Tuning a nanobody against a cyclic nucleotide-binding domain

Target sequence: MSSPPAPGLYCVFRRREVVIPAGDQLPYVDEDWADALVVVASGEVDLCCSRGGSRRFGPGSLLFFVGLGLVALRNPGLGPTVLVAHSRS

Starting nanobody: QVQLVESGGGLVQAGGSLRLSCAASGSPISTYTIGWYRQAPGKQRELVAVITSSGRTNYADSVEGRSTISSDNAKNTVYLQLSSLKPEDTAVYYCNAFRFRLRSSSGYESYWGQGTQVTVSS

The two are predicted to dock like this:
Amino acid sequence: MSSPPAPGLYCVFRRREVVIPAGDQLPYVDEDWADALVVVASGEVDLCCSRGGSRRFGPGSLLFFVGLGLVALRNPGLGPTVLVAHSRS
Amino acid sequence: QVQLVESGGGLVQAGGSLRLSCAASGSPISTYTIGWYRQAPGKQRELVAVITSSGRTNYADSVEGRSTISSDNAKNTVYLQLSSLKPEDTAVYYCNAFRFRLRSSSGYESYWGQGTQVTVSS
């Protein structure tokens, strides 16, 4: 939980680029993606839910992962998937 | 880097229980997110359970209520306790160690064990 910044302070954002090789997947936990606004910069990503279903997103998608019940991020494609995450910390 | 060795698989009757072990060497397992995955013949590898470096856990719905992931950092080992086993749980179970690199905005480490077979007979 963040407080409003004091007068004279500026917001600081972090940028992270996550590359998922073709056919690979990453385990998902909310803490790795907290406060992150995620852009699919290239390729496709499947957001894999704990219920066993998934939803596929392609380039240009703007996503917020936290609270969706995700367990994994999978690259269904034949080339690398690049996710760019912008977060406050 | 870390090396992972799974053990504890075997043949078990439906309704039975198993405890799988993921023993790590080379680095403290407590610095990784550890995931258990499984893969049945002809199916995609699916996540079963995960435990973070902070001890938070998450489970696939297919095993929720029937599984517990836990860590023994002194033994550098993560366990997956499976109970009320069903034939559908038959698969090779794999352990994965994952973390984002501390000094990189774009890198991560991901290491897999060799797998341990679980076979549930009716």
């Amino acid at each position: 939980m963040s407080s409003p910044p004091a007068p004279g302070l500026y917001c600081v954002f972090r940028r992270r680029e996550v590359v998922i090789p073709a056919g690979d997947q990453l385990p998902y936990v909310d803490e790795d993606w907290a406060d992150a606004l995620v852009v699919v910069a290239s390729g496709e990503v499947d957001l894999c839910c704990s219920r066993g279903g998934s939803r596929r997103f392609g380039p240009g998608s703007l996503l917020f992962f936290v609270g969706l019940g995700l367990v994994a991020l999978r690259n269904p494609g034949l080339g690398p998937t690049v996710l760019v995450a912008h977060s406050r910390s | 880097q870390v090396q992972l060795v799974e053990s504890g698989g075997g043949l078990v009757q439906a309704g039975g229980s198993l405890r799988l072990s993921c023993a790590a060497s080379g680095s403290p397992i407590s610095t990784y997110t550890i995931g258990w995955y499984r893969q049945a013949p002809g199916k995609q590898r699916e996540l079963v359970a995960v435990i973070t470096s902070s001890g938070r856990t998450n489970y696939a719905d297919s095993v929720e209520g029937r599984s517990t992931i836990s860590s023994d950092n002194a033994k550098n080992t993560v366990y997956l306790q499976l109970s009320s086993l069903k034939p559908e749980d038959t698969a090779v179970y794999y352990c994965n160690a994952f973390r984002f690199r501390l000094r990189s905005s774009s890198g991560y480490e991901s290491y897999w064990g060799q797998g341990t077979q679980v076979t549930v007979s009716s």

The target is a cyclic nucleotide-binding domain-containing protein from Pseudonocardiales. The site spans its strand segments Arg14 to Ile20 and Asp24 to Pro27, loop residue Val29 and a helical turn from Glu31 to Trp33, with Ser50, Arg51, Leu70 and Val71 also taking part. The nanobody meets it with its framework and its CDR loops, chiefly CDR2 and CDR3.

All structures and binding effects here come from computation rather than measurement. Numbering runs sequentially along each chain, not by an antibody scheme. Every replacement is in the nanobody, and each variant is compared with the baseline, the best design so far.

1. Q: What follows from Thr33 to Ser in CDR1, Ser53 to Gln and Arg56 to Met in CDR2, and Ser105 to Thr in CDR3? A: Predicted binding is greatly reduced, and the starting design remains the baseline. Originally, Ser105 pairs its backbone with target Glu17, while Thr33 and Arg56 graze target Pro27 and Glu31. The variant has no reliable pose, so the loss cannot be traced to any one replacement.

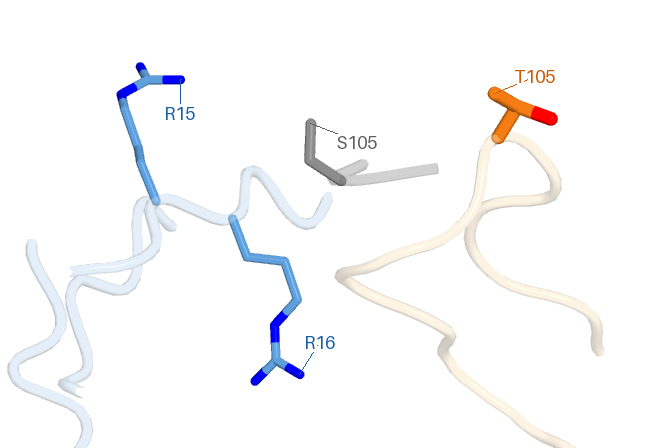
Ser105 to Thr, laid onto the earlier pose near target Arg15 and Arg16, with the old side chain gray, the new one orange and target residues blue. Only one of the repeated predictions is pictured each time, with dashes for its possible hydrogen bonds; a bond that most other predictions lack is treated as absent in the text.

2. Q: How does CDR3 respond to Phe98 to Arg with Ser105 to Gly? A: The predicted effect is strongly negative, and the baseline stands. Phe98 rests against target Leu26 and Pro27, a nonpolar surface poorly suited to a charge, and glycine could loosen the backbone that pairs with target Glu17. Both explanations are inferences, since the model cannot place this variant with confidence.

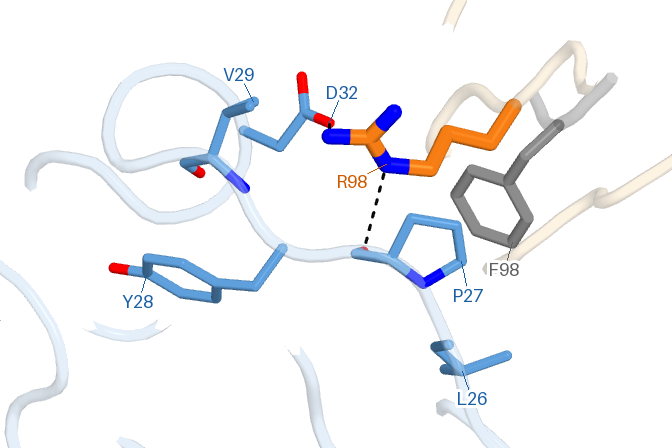
Phe98 to Arg beside target Leu26, Pro27, Val29 and Asp32.

3. Q: What about Ser104 to Asp and Ser106 to Gly, both in CDR3? A: This variant is expected to be a much stronger binder and becomes the baseline. Ser104 has no lasting contact, whereas Asp104 brings a negative charge just within reach of target Arg14. Ser106 brushes target Glu17, and Gly106 lies lightly along Arg16 to Val18. Dropping that side chain may let the loop settle against the strand, though such faint contacts hardly explain the size of the gain. Framework Asp61 meanwhile loses a hydrogen bond to target Ser50.

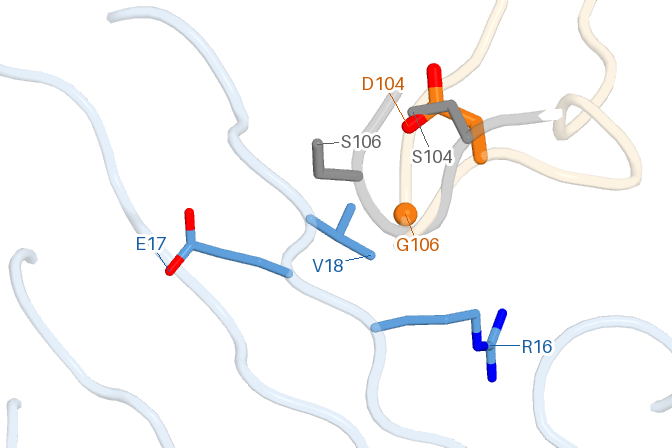
Ser106 to Gly and Ser104 to Asp, with target Arg16, Glu17 and Val18.

4. Q: Do Ser54 to Gly in CDR2 and Arg101 to Leu in CDR3 make a difference? A: Predicted binding is essentially unchanged, so neither is kept. Position 54 gives up a faint touch on target Glu31, and position 101 has no persistent contact with either side chain. Both seem peripheral.

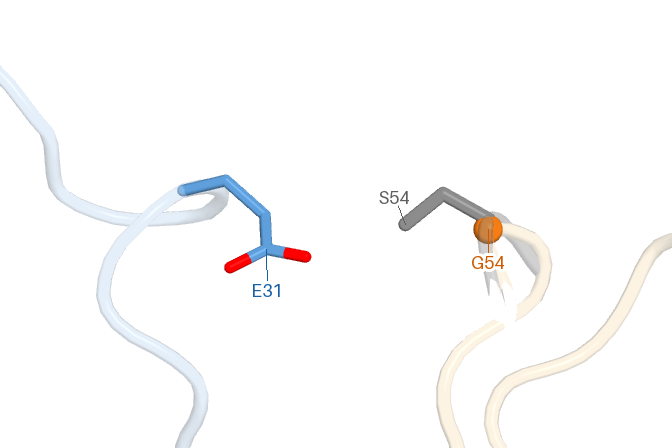
Ser54 to Gly near target Glu31.

5. Q: What comes of Pro28 to Thr and Ile34 to Met in CDR1, Asn58 to Lys in CDR2, and Gly107 to Ser in CDR3? A: Predicted binding is improved, and all four enter the baseline. Asn58 only skims target Leu70 and Val71 in the preceding baseline; the longer lysine hydrogen-bonds to the Leu70 backbone and lies against Val71. Positions 28 and 34 stay off the target, and 107 still grazes its Glu17. Hydrogen bonds also form from Asp61 to target Ser50 and from Tyr108 to target Asp24. Lys58 is a plausible contributor, but its effect is not isolated.

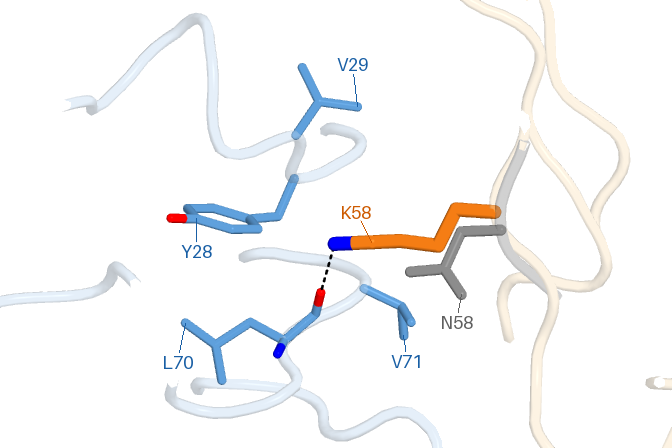
Asn58 to Lys among target Tyr28, Val29, Leu70 and Val71.

6. Q: Suppose Lys58 to Pro in CDR2 joins Phe100 to Tyr, Tyr108 to Trp and Ser110 to Tyr in CDR3? A: The set is predicted to diminish binding sharply and is discarded. In the baseline, Phe100 sits against target Val18 and Asp32, and Tyr108 against Val18 and Leu26. Larger rings may crowd this patch, while proline cannot supply the lysine's hydrogen bond and may distort the backbone. No dependable pose emerges to check either idea.

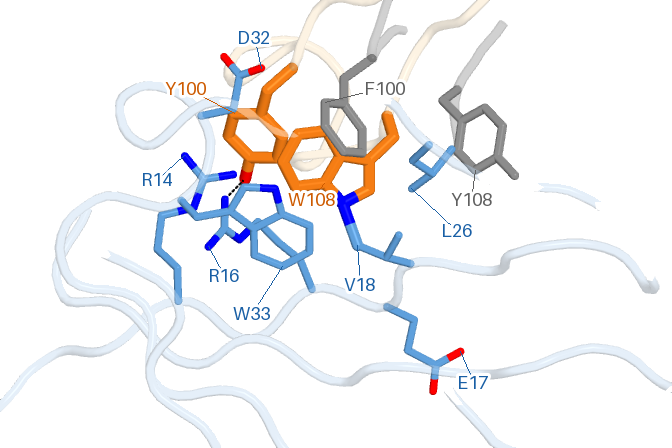
Tyr108 to Trp and Phe100 to Tyr, with target Arg16, Val18, Leu26, Asp32 and Trp33.

7. Q: Where do Leu102 to Asp and Ser110 to Asn in CDR3 lead? A: The predicted effect is positive, and both are carried forward. Position 102 makes no stable contact before or after. Ser110 makes none either, but Asn110 hydrogen-bonds to target Asp24 and the backbone of Gln25. An amide reaches farther than a serine hydroxyl and can both donate and accept hydrogen bonds, which makes it the likelier source of the gain.

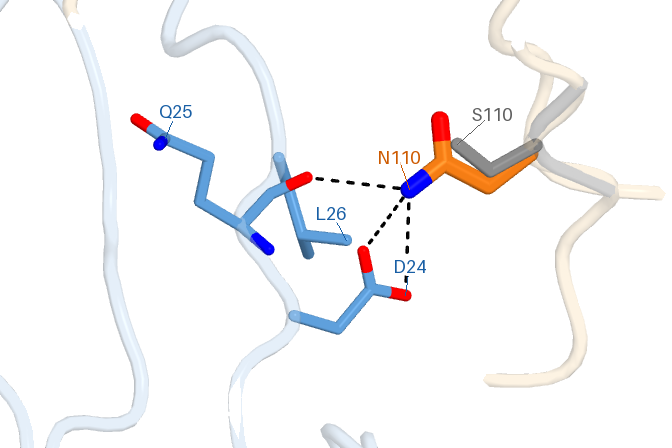
Ser110 to Asn beside target Asp24, Gln25 and Leu26.

8. Q: How does the design fare with Arg56 to Gln in CDR2 and Phe98 to Leu in CDR3? A: It is expected to be a far weaker binder, so the baseline holds. Arg56 by now forms a salt bridge with target Glu31, which neutral glutamine abandons. Leu98 still covers target Leu26 and Pro27, but the surroundings shift: Thr33 leaves Pro27, framework Tyr37 moves from target Gln25 to Pro27, and Asp61 loses a hydrogen bond to target Ser50. The missing charge, the smaller side chain or both could be responsible.

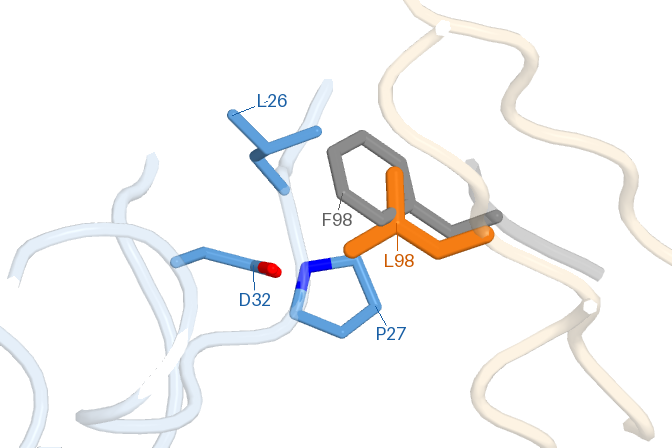
Phe98 to Leu with target Leu26, Pro27 and Asp32.

9. Q: What happens with Ser54 to Ala in CDR2 and Tyr108 to Leu in CDR3? A: Predicted binding stays about level, and the baseline is retained. Ala54 drops the light contact with target Glu31. Leu108 keeps target Leu26 but loses the tyrosine's packing on Val18 and its hydrogen bond to the Val19 backbone, while Asn110 gains contact with Leu26. Nonpolar cover of Leu26 may be enough here.

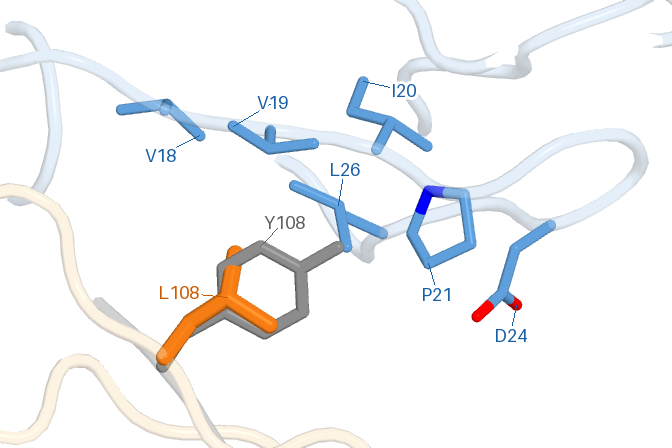
Tyr108 to Leu near target Val18, Val19, Asp24 and Leu26.

10. Q: What is the effect of Thr52 to Lys in CDR2 with Asn96 to Leu in CDR3? A: Predicted binding is reduced, and neither is adopted. Lys52 keeps the threonine's contact with target Val29 and adds a salt bridge to Asp32, while Leu96 presses on target Pro27, which asparagine only brushes. The contacts do not explain the decline. Stripping water from the charged groups may cost more than the bridge returns.

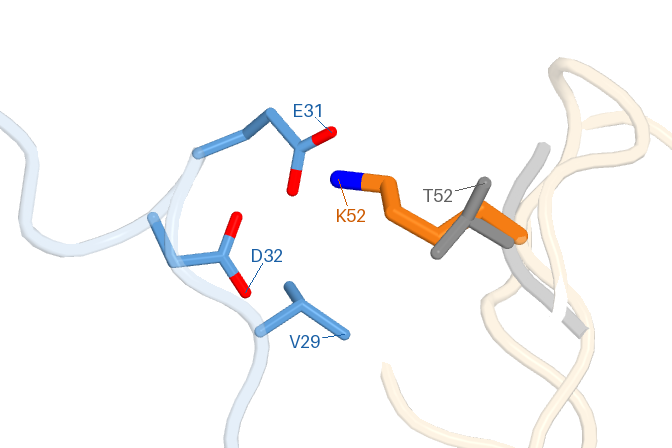
Thr52 to Lys with target Val29, Glu31 and Asp32.

11. Q: And Gly106 to Trp with Asn110 to Ser in CDR3? A: The pair is predicted to diminish binding, leaving the baseline in place. Trp106 leans on target Arg16, where glycine lightly follows the strand. Ser110 merely grazes target Asp24 and Gln25, without the asparagine's hydrogen bonds. Their loss fits variant 7, although the bulky tryptophan may also contribute.

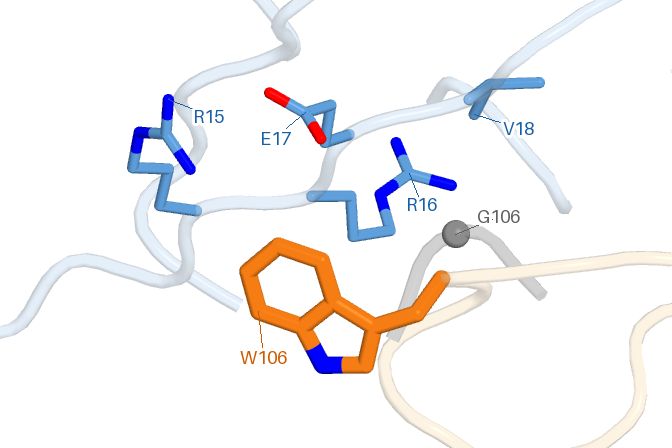
Gly106 to Trp along target Arg15 to Val18.

12. Q: What do Tyr59 to Gln in CDR2 and Arg103 to Tyr in CDR3 bring? A: The predicted effect is roughly neutral, and neither is kept. Gln59 retains a faint contact with target Ser50 and loses one with Val71. Arg103 only skirts target Arg14 and Arg16, whereas Tyr103 lies against Arg14, bonds to it through its own backbone and hydrogen-bonds to the backbone of target Ser89. More contacts need not mean better predicted binding.

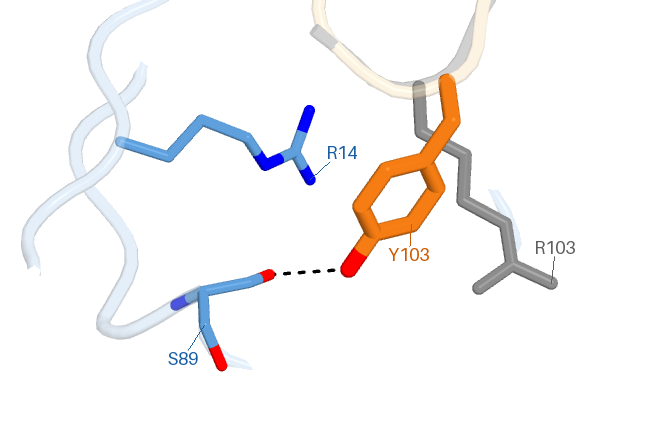
Arg103 to Tyr with target Arg14 and Ser89.

13. Q: How do Tyr59 to Ile in CDR2 and Gly106 to Ser in CDR3 play out? A: Predicted binding is sharply reduced, so the baseline stays. Ile59 loses the tyrosine's light contacts with target Ser50 and Val71. Ser106 meets target Glu17 and hydrogen-bonds to its backbone, and Phe100 gains target Arg16, but hydrogen bonds from Asp61 to target Ser50 and from Asn110 to target Asp24 disappear. Together with variants 3 and 11, this suggests that a side chain at 106 disturbs the fit, though Ile59 may share the blame.

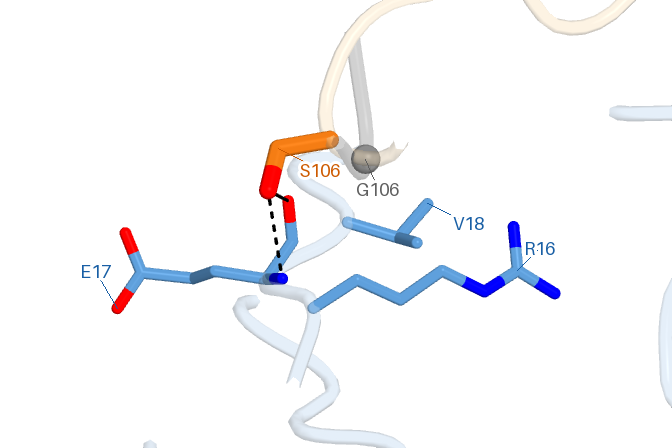
Gly106 to Ser beside target Arg16, Glu17 and Val18.

14. Q: What results from Ser53 to Thr and Ser54 to Gly in CDR2, plus Arg101 to Leu and Asn110 to Arg in CDR3? A: The predicted effect is strongly negative, and the set is dropped. Positions 53, 54 and 101 hold no steady contact in the variant. Arg110 keeps the bond to the target's Gln25 backbone and forms a salt bridge with Asp24. Phe100 gains target Trp33, but Thr33 leaves target Pro27 and Asp61 loses a hydrogen bond to target Ser50. Because Gly54 and Leu101 are tolerated in variant 4, suspicion falls on Thr53 or the long arginine.

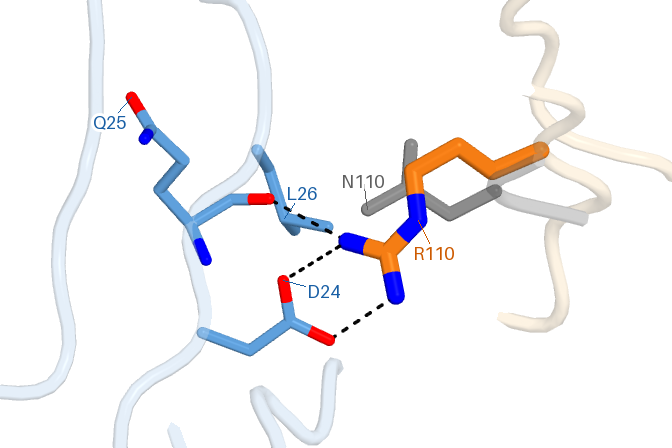
Asn110 to Arg with target Asp24, Gln25 and Leu26.

15. Q: What of Ser54 to Tyr in CDR2 with Asp104 to Ile in CDR3? A: Predicted binding barely moves, and the baseline is unchanged. Tyr54 turns a faint touch on target Glu31 into packing and a hydrogen bond. Ile104 only brushes target Arg14 to Arg16, giving up the salt bridge that Asp104 now makes with Arg14, and Asn110 loses its bond to target Asp24. Gains and losses may cancel, or the bridge may matter little.

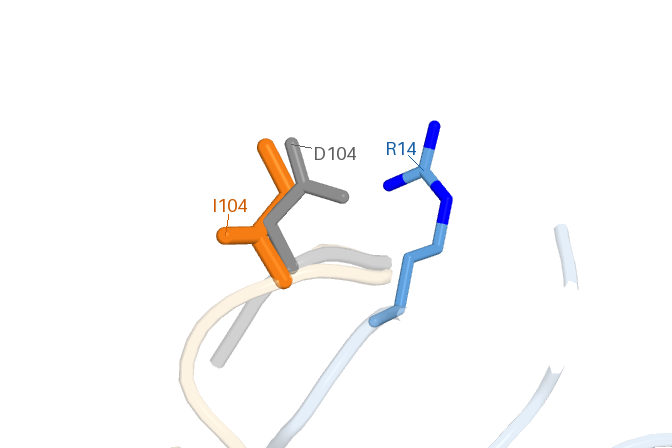
Asp104 to Ile near target Arg14.

16. Q: What if Thr52 to Asn in CDR2 accompanies Phe100 to Glu, Arg103 to Glu and Tyr108 to Arg in CDR3? A: The variant is expected to be a much weaker binder and is set aside. Its placement is too uncertain to assign contacts. In the baseline, Thr52 touches target Val29, Arg103 grazes target Arg14 and Arg16, and the rings at 100 and 108 cover target Val18. Charges probably suit that nonpolar spot badly, and Glu100 could also repel target Asp32.

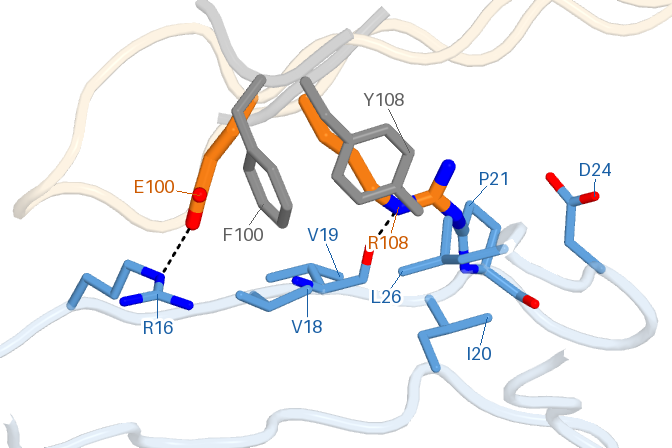
Tyr108 to Arg and Phe100 to Glu, with target Arg16, Val18, Asp24 and Leu26.

17. Q: How do Lys58 to Met and Tyr59 to Phe in CDR2 compare? A: Predicted binding is about the same, and neither is adopted. Met58 loses the hydrogen bond to the target's Leu70 backbone but still lies against Val71. Phe59 keeps only the light touch on target Ser50, and Phe100 gains target Trp33. A long side chain at 58 may therefore matter more than its charge.

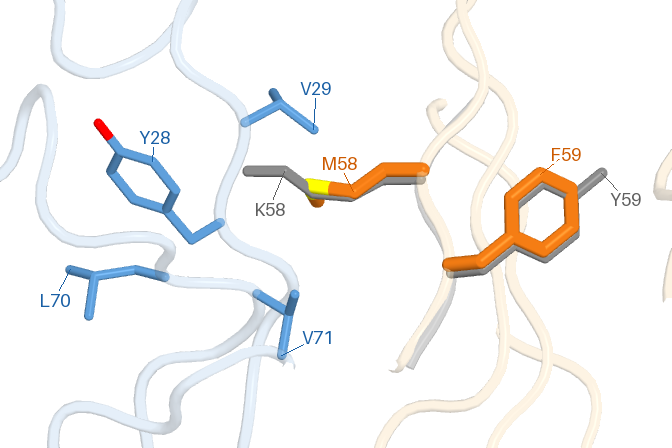
Lys58 to Met and Tyr59 to Phe, with target Tyr28, Val29, Leu70 and Val71.

The best design is variant 7, which has a confidently modelled interface and is expected to bind much more strongly than the start. It carries Thr28, Met34, Lys58, Asp102, Asp104, Gly106, Ser107 and Asn110.

Final nanobody: QVQLVESGGGLVQAGGSLRLSCAASGSTISTYTMGWYRQAPGKQRELVAVITSSGRTKYADSVEGRSTISSDNAKNTVYLQLSSLKPEDTAVYYCNAFRFRDRDSGSYENYWGQGTQVTVSS

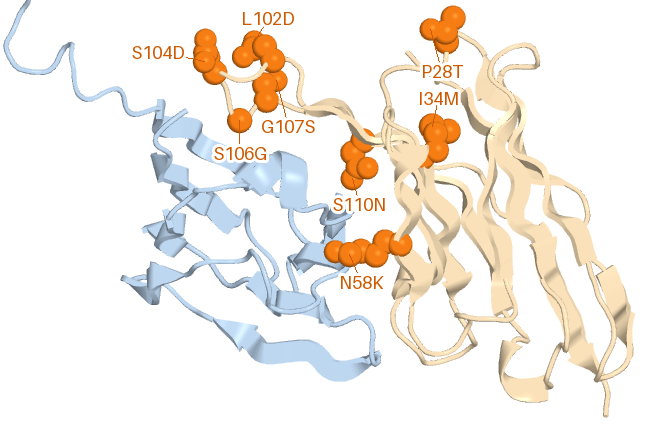
The final complex, with the target pale blue, the nanobody pale orange and side chains that differ from the start as orange spheres.

What does this target want? The predictions favor nonpolar cover over its Val18, Leu26 and Pro27, supplied by the nanobody's Phe98, Phe100 and Tyr108, with leucine tolerated at 108. Around that core they favor glycine at 106 beside the target strand, asparagine at 110 for target Asp24 and Gln25, arginine at 56 for target Glu31, threonine at 52 against target Val29, and a long side chain at 58 against target Val71. Asp104 pairs with target Arg14 but appears replaceable. The framework completes the interface, with Tyr37, Arg45 and Trp112 at target Gln25, Leu47 at Pro27 and Val71, and Asp61 at Ser50 and Arg51.

The predictions disfavor variants that put charges or larger rings on the nonpolar core, add a side chain at 106 or replace Ser105, although each of these changes comes with other replacements. Positions 54, 101 and 103 look more permissive, and an extra salt bridge or hydrogen bond is no guarantee of stronger predicted binding.